Student: The target is a bacterial DUF302 domain-containing protein: MALNLGISRTVKLDFDDAVARVKEVFKENGFGAITEMDVKKILKEKIGADFKKYTILGMCNPKIAMEAISVSDDIGLLLPCNVCVYENKNGEIVVSAINPETLLGLVDIKEMNEKASIVKEKIIKSIDNI

The starting binder is a nanobody: QVQLAESGGGLVQAGGSLRLSCAASGRISDFVGYGWFRQAPGKERDFVAGIYLFIGRTYYADSVKGRFTITRDNYKNTLYLQMDSLKPEDTAVYYCKGIKNTNSRGDILNVWGQGTLVTVSS

Where do they meet?

Tutor: Numbering each chain sequentially, the binder's CDR2 covers a hydrophobic helical patch including target Leu77, Leu78, Leu103, Leu106 and Val107. CDR3 reaches across target Thr102 to the strand at Ser8. All structures and outcomes here are computed predictions, untested by experiment.

Student: The first step puts leucine in place of Tyr52, lysine in place of Ile55 and isoleucine in place of Arg57. Tyr52 covers much of that patch and hydrogen-bonds to target Leu103's backbone, Ile55 has no steady partner, and Arg57 touches target Leu77. Before I order it, does it hurt binding?

Tutor: Yes, predicted binding suffers greatly. Ile57 retains target Leu77 and Lys55 stays unengaged, but Leu52 reaches only target Leu103 and Leu106. Losing the ring and its hydroxyl probably matters.

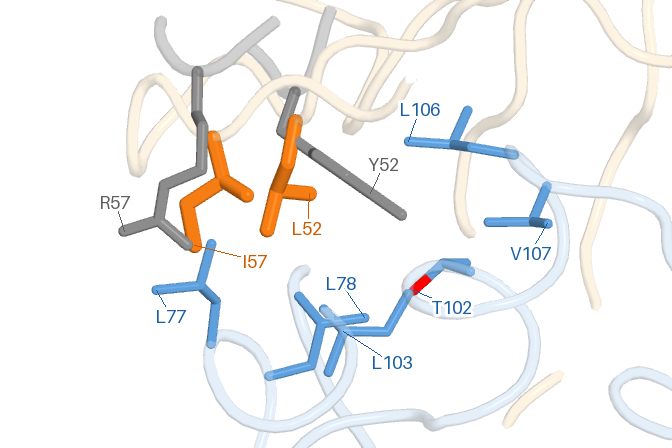
Leucine in place of Tyr52 and isoleucine in place of Arg57, with old side chains gray, new ones orange and target residues, including Leu77 and Leu103, blue. Here and below, any dashes link polar atoms that lie close in one sampled model; the text goes by what most predictions agree on, which may be fewer bonds.

Student: Next come glutamate in place of Ser104, aspartate in place of Gly106 and tyrosine in place of Ile108. Ser104's backbone bonds to target Ser8, Gly106's to target Asn99 and Lys120, and Ile108 rests on target Glu101 and Thr102. Does this enhance binding?

Tutor: No, it sharply reduces predicted binding, leaving no reliable pose. These larger side chains may keep CDR3 from lying close enough for its backbone hydrogen bonds.

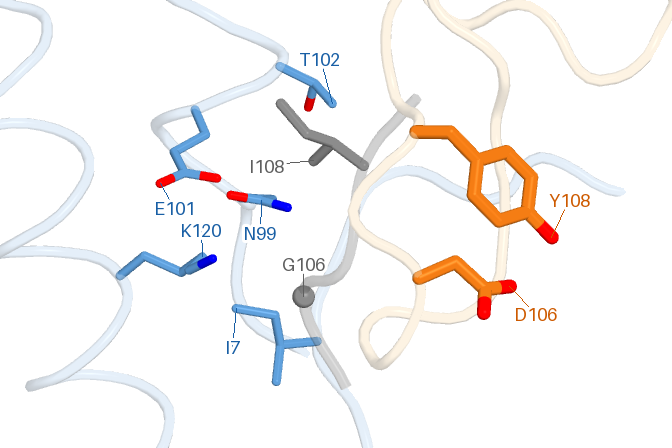
Tyrosine in place of Ile108 and aspartate in place of Gly106, overlaid on the template's pose near target Glu101 and Lys120.

Student: How is binding affected by alanine in place of Ile51, aspartate in place of Ser104 and leucine in place of Arg105? Ile51 grazes target Leu106, Ser104 pairs with target Ser8, and Arg105 forms a salt bridge with target Asp128.

Tutor: Very negatively, in the prediction, and no dependable complex emerges. Removing a positive charge while adding a negative one plausibly clashes with that acidic partner.

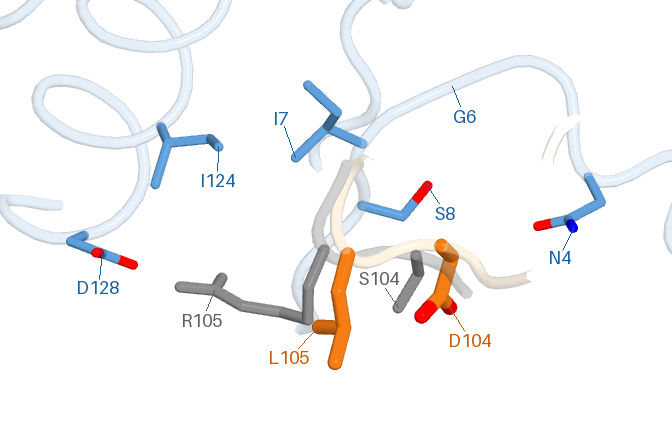
Aspartate in place of Ser104 and leucine in place of Arg105, near target Ser8 and Asp128.

Student: Take alanine in place of Gly33, glycine in place of Ser104 and alanine in place of Gly106. Gly33 brushes target Leu106; the others make those backbone bonds. Is affinity enhanced over the template, our best design so far?

Tutor: No, expected affinity is greatly diminished, and the placement is uncertain. Moving glycines changes which backbone shapes are accessible, which may distort CDR3.

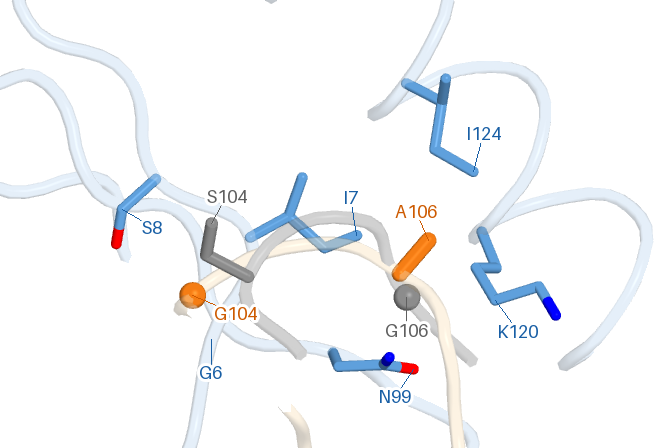
Alanine in place of Gly106 and glycine in place of Ser104, near target Ser8 and Lys120.

Student: Choose a label for isoleucine in place of Phe54, leucine in place of Ile99 and lysine in place of Arg105: beneficial, detrimental or neutral. Phe54 touches target Leu5 and Leu103; Ile99 touches target Thr102, Gly105 and Leu106; Arg105 pairs with target Asp128.

Tutor: Strongly detrimental, as modelled, without a trustworthy pose. Hydrophobicity and charge are preserved, so shape and reach probably matter.

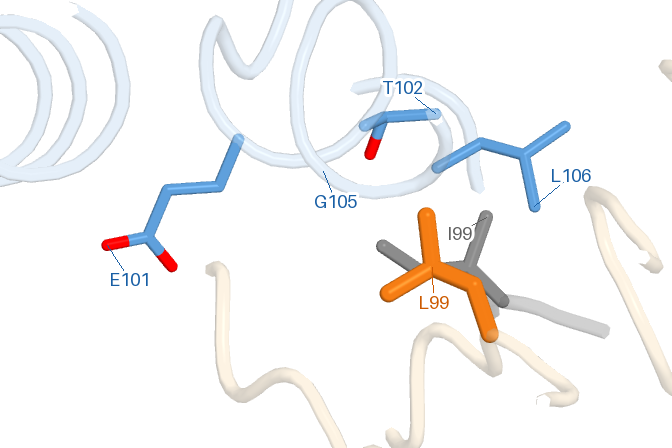
Leucine in place of Ile99, near target Thr102 and Leu106.

Student: Now leucine in place of Tyr52, proline in place of Ser104 and valine in place of Ile108. The originals meet the target's leucine patch, Ser8, and Glu101 with Thr102, respectively. Would that hurt binding?

Tutor: Yes, computed binding suffers badly, and the new contacts are unclear. Besides the lost tyrosine, proline lacks a backbone NH and could disrupt strand pairing.

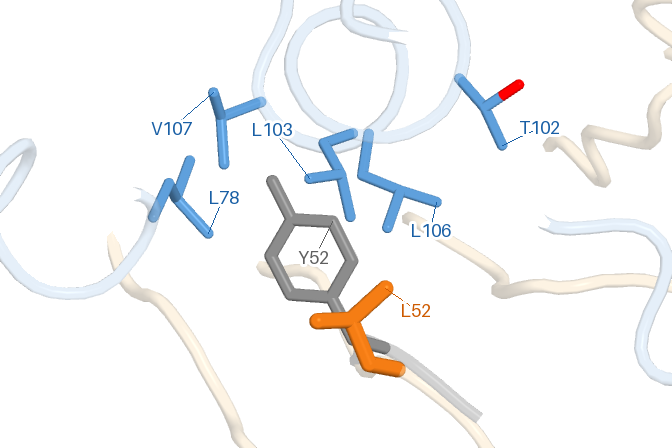
Leucine in place of Tyr52, near target Leu78, Leu103 and Leu106.

Student: Consider methionine in place of Tyr34, leucine in place of Arg57 and valine in place of Ile108. Tyr34 skims target Leu106, Arg57 meets target Leu77, and Ile108 covers target Glu101 and Thr102. Does this enhance binding?

Tutor: Yes, it enhances predicted binding and becomes the template. Met34 still skims target Leu106, Leu57 keeps target Leu77, and Val108 keeps only target Thr102. Binder Phe37 gains target Val107, while binder Asn101 gains packing and a hydrogen bond with target Thr102. Leucine may suit its hydrophobic neighbour better than arginine, though no substitution is isolated.

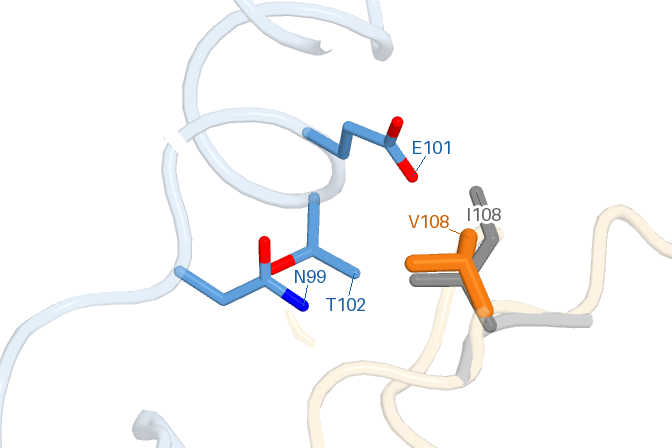
Valine in place of Ile108, near target Glu101 and Thr102.

Student: How is binding affected by serine in place of Met34, tyrosine in place of Phe54 and histidine in place of Gly106? Met34 grazes target Leu106, Phe54 contacts target Leu5 and Leu103, and Gly106 bonds to target Asn99 and Lys120.

Tutor: Very negatively, by prediction, with no settled arrangement. Histidine may not fit where glycine approaches the target so closely.

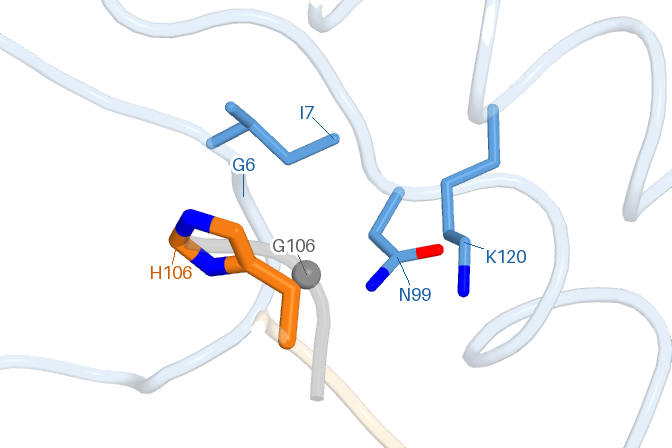
Histidine in place of Gly106, near target Asn99 and Lys120.

Student: Next are threonine in place of Gly33, serine in place of Gly50 and tyrosine in place of Phe54. Both glycines brush target Leu106, while Phe54 spans target Leu5 and Leu103. Is affinity enhanced over the template?

Tutor: No, modelled affinity is much diminished. Thr33 and Ser50 contact target Leu106, and Thr33 bonds to target Thr102's backbone. But Tyr54 shifts to target Leu3, binder Tyr52 loses target Leu106, and binder Phe37 and Phe47 lose target Val107. The new contacts seem to displace more useful ones.

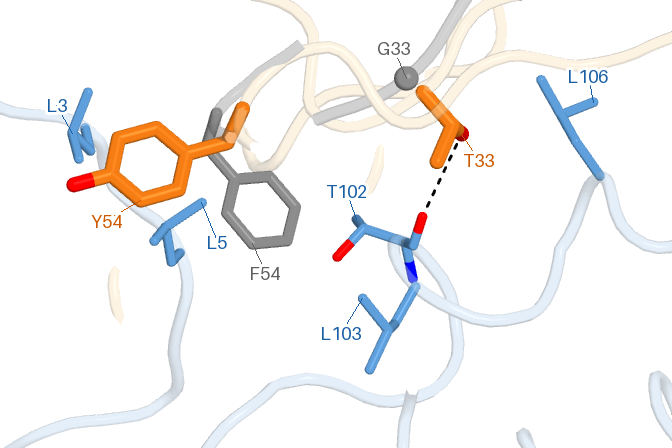
Threonine in place of Gly33 and tyrosine in place of Phe54, near target Leu3, Thr102 and Leu106.

Student: Which label fits leucine in place of Phe54, glycine in place of Ser104 and leucine in place of Gly106? That alters the ring against target Leu5 and Leu103, and the stretch bonded to target Ser8, Asn99 and Lys120.

Tutor: Highly detrimental, computationally, with no convincing pose. Bulk replacing binder Gly106 is again a suspect, alongside the missing ring.

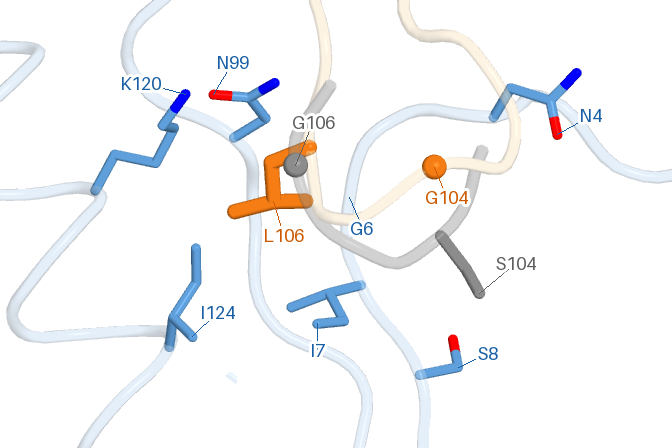
Leucine in place of Gly106 and glycine in place of Ser104, near target Ser8 and Asn99.

Student: Suppose I order glycine in place of Lys97, valine in place of binder Thr102 and glycine in place of Ser104. Lys97 bonds to target Gly105's backbone, the threonine grazes target Asn4, and Ser104 pairs with target Ser8. Does binding suffer?

Tutor: Yes, predicted binding suffers severely, and docking is uncertain. The lysine's bonding group is gone, and extra glycines may loosen CDR3.

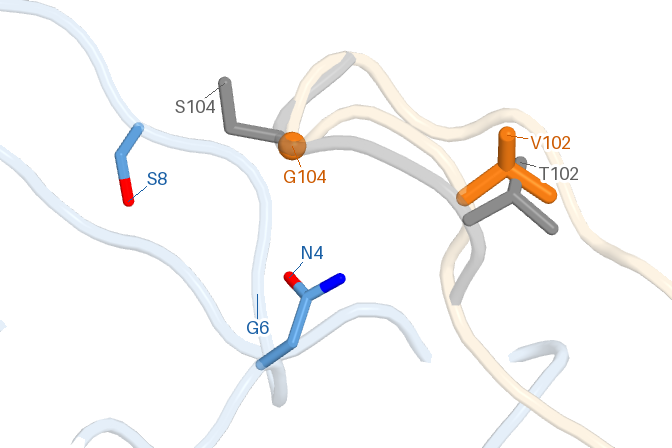
Glycine in place of Ser104 and valine in place of binder Thr102, near target Asn4 and Ser8.

Student: What about arginine in place of Gly33, leucine in place of Gly50 and histidine in place of Tyr52? The glycines skim target Leu106; Tyr52 covers target Leu78, Leu103 and Leu106. Does this enhance binding?

Tutor: No, it greatly reduces expected binding, yielding no credible pose. Crowding and added polarity probably suit those leucines poorly.

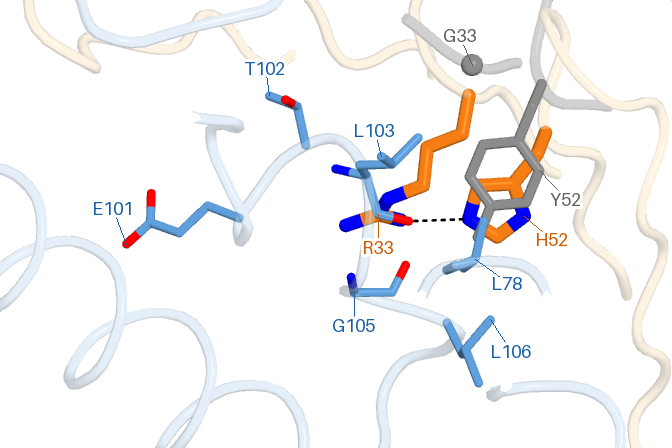
Histidine in place of Tyr52 and arginine in place of Gly33, near target Leu103 and Leu106.

Student: How is binding affected by leucine in place of Met34, arginine in place of Lys97 and phenylalanine in place of Asn101? Met34 brushes target Leu106, Lys97 bonds to target Gly105, and Asn101 to target Asn4, Leu5, Asn99 and Thr102.

Tutor: Very negatively, as computed, with the interface unresolved. Phenylalanine cannot reproduce asparagine's side-chain hydrogen bonds, a likely contributor.

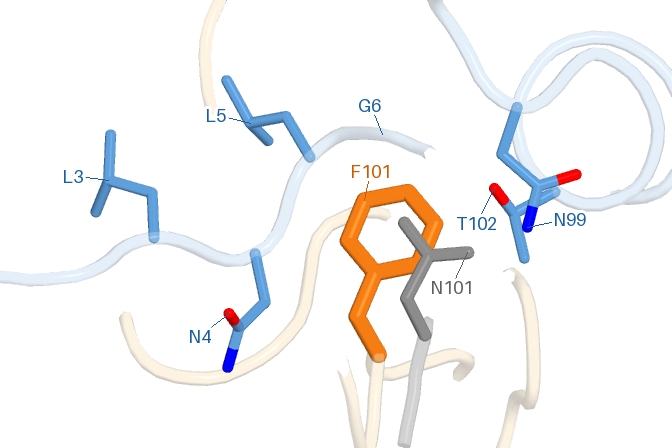
Phenylalanine in place of Asn101, near target Asn4, Asn99 and Thr102.

Student: Take tyrosine in place of Arg27, valine in place of Phe54 and leucine in place of Ile99. Arg27 grazes target Met1, Phe54 meets target Leu5 and Leu103, and Ile99 meets target Thr102, Gly105 and Leu106. Is affinity enhanced?

Tutor: No, predicted affinity is far lower. Tyr27 has no steady partner and Leu99 keeps the same neighbours. Val54 touches target Leu3 and Leu5 but loses Leu103, while binder Asn101 loses some hydrogen bonds. Valine may be too short to span the ring's partners.

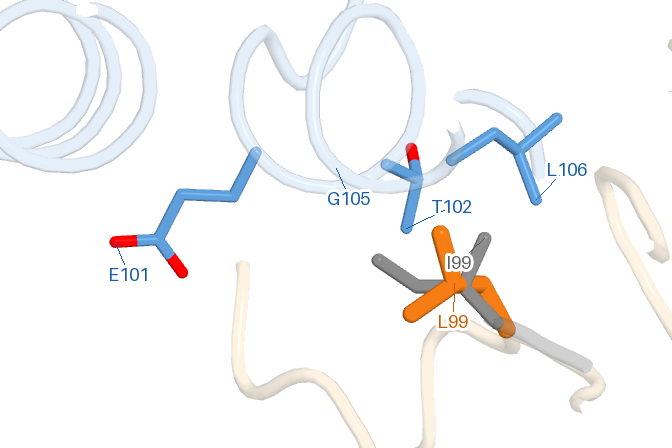
Leucine in place of Ile99, near target Thr102, Gly105 and Leu106.

Student: Choose a label for proline in place of Gly50, isoleucine in place of Tyr59 and alanine in place of Ser104. Gly50 skims target Leu106, Tyr59 rests on target Val107, and Ser104 pairs with target Ser8.

Tutor: Beneficial, by prediction, and this becomes the template. Pro50 nestles against target Leu106 and Val107, Ile59 meets target Ser72 and Ile75, and Ala104 preserves the backbone bond. Binder Phe47 moves from target Val107 to Val71, and binder Ile55 gains target Leu78. Broader hydrophobic coverage may explain the combined gain.

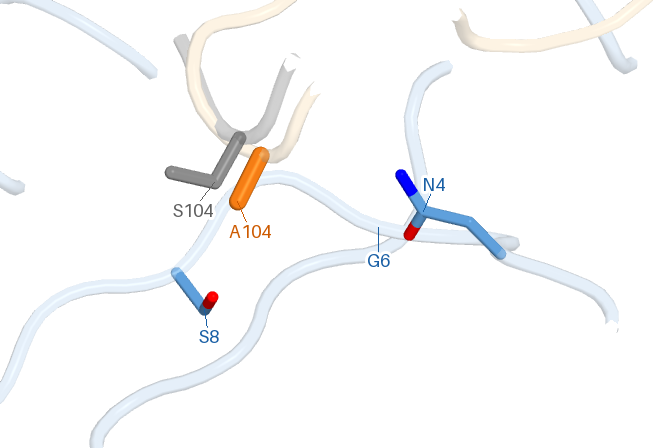
Alanine in place of Ser104, near target Gly6 and Ser8.

Student: Before I order glycine in place of Val32, glutamate in place of Gly33 and proline in place of Leu57, do they hurt binding? Val32 touches target Leu5 and Thr102, Gly33 brushes target Leu106, and Leu57 now covers target Asp74, Leu77 and Leu78.

Tutor: Yes, modelled binding suffers heavily, with no clear pose. Lost packing, charge beside a leucine and a constrained CDR2 could all contribute.

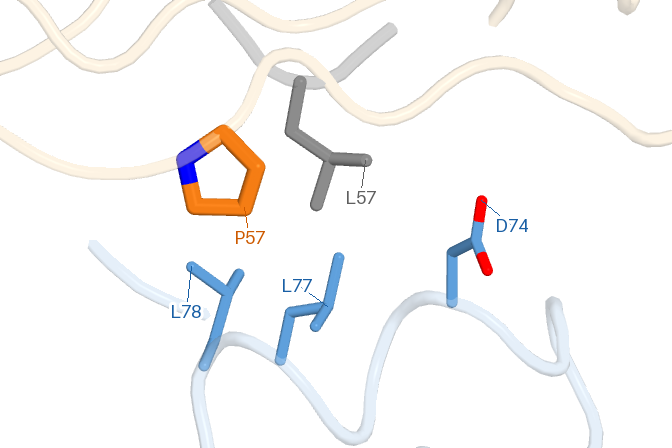
Proline in place of Leu57, near target Asp74, Leu77 and Leu78.

Student: Which design is best overall?

Tutor: The template carrying Met34, Pro50, Leu57, Ile59, Ala104 and Val108, predicted to bind far better than the start: QVQLAESGGGLVQAGGSLRLSCAASGRISDFVGMGWFRQAPGKERDFVAPIYLFIGLTIYADSVKGRFTITRDNYKNTLYLQMDSLKPEDTAVYYCKGIKNTNARGDVLNVWGQGTLVTVSS

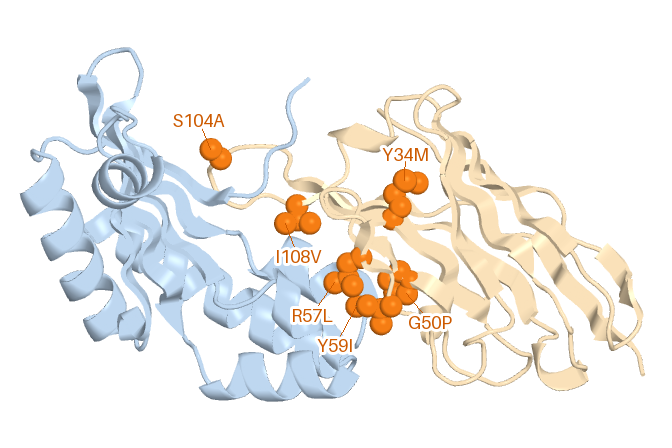
The final complex, target pale blue and binder pale orange, with substituted side chains as orange spheres.

Student: So what does this target want?

Tutor: The predictions favor aromatic binder Tyr52 and Phe54 on the target's leucines, supported by hydrophobic Pro50, Leu57, Ile59 and Ile99. They favor keeping binder Lys97 for target Gly105 and Asp108, binder Asn101 for its hydrogen bonds, and binder Arg105 for target Asp128. CDR3's backbone bonds appear best served by serine or alanine at 104 and glycine at 106.

Because substitutions come in groups, these preferences are inferences. They argue against replacing those two aromatic residues, enlarging binder Gly33 or Gly106, and putting glycine, proline or an acidic residue at binder position 104.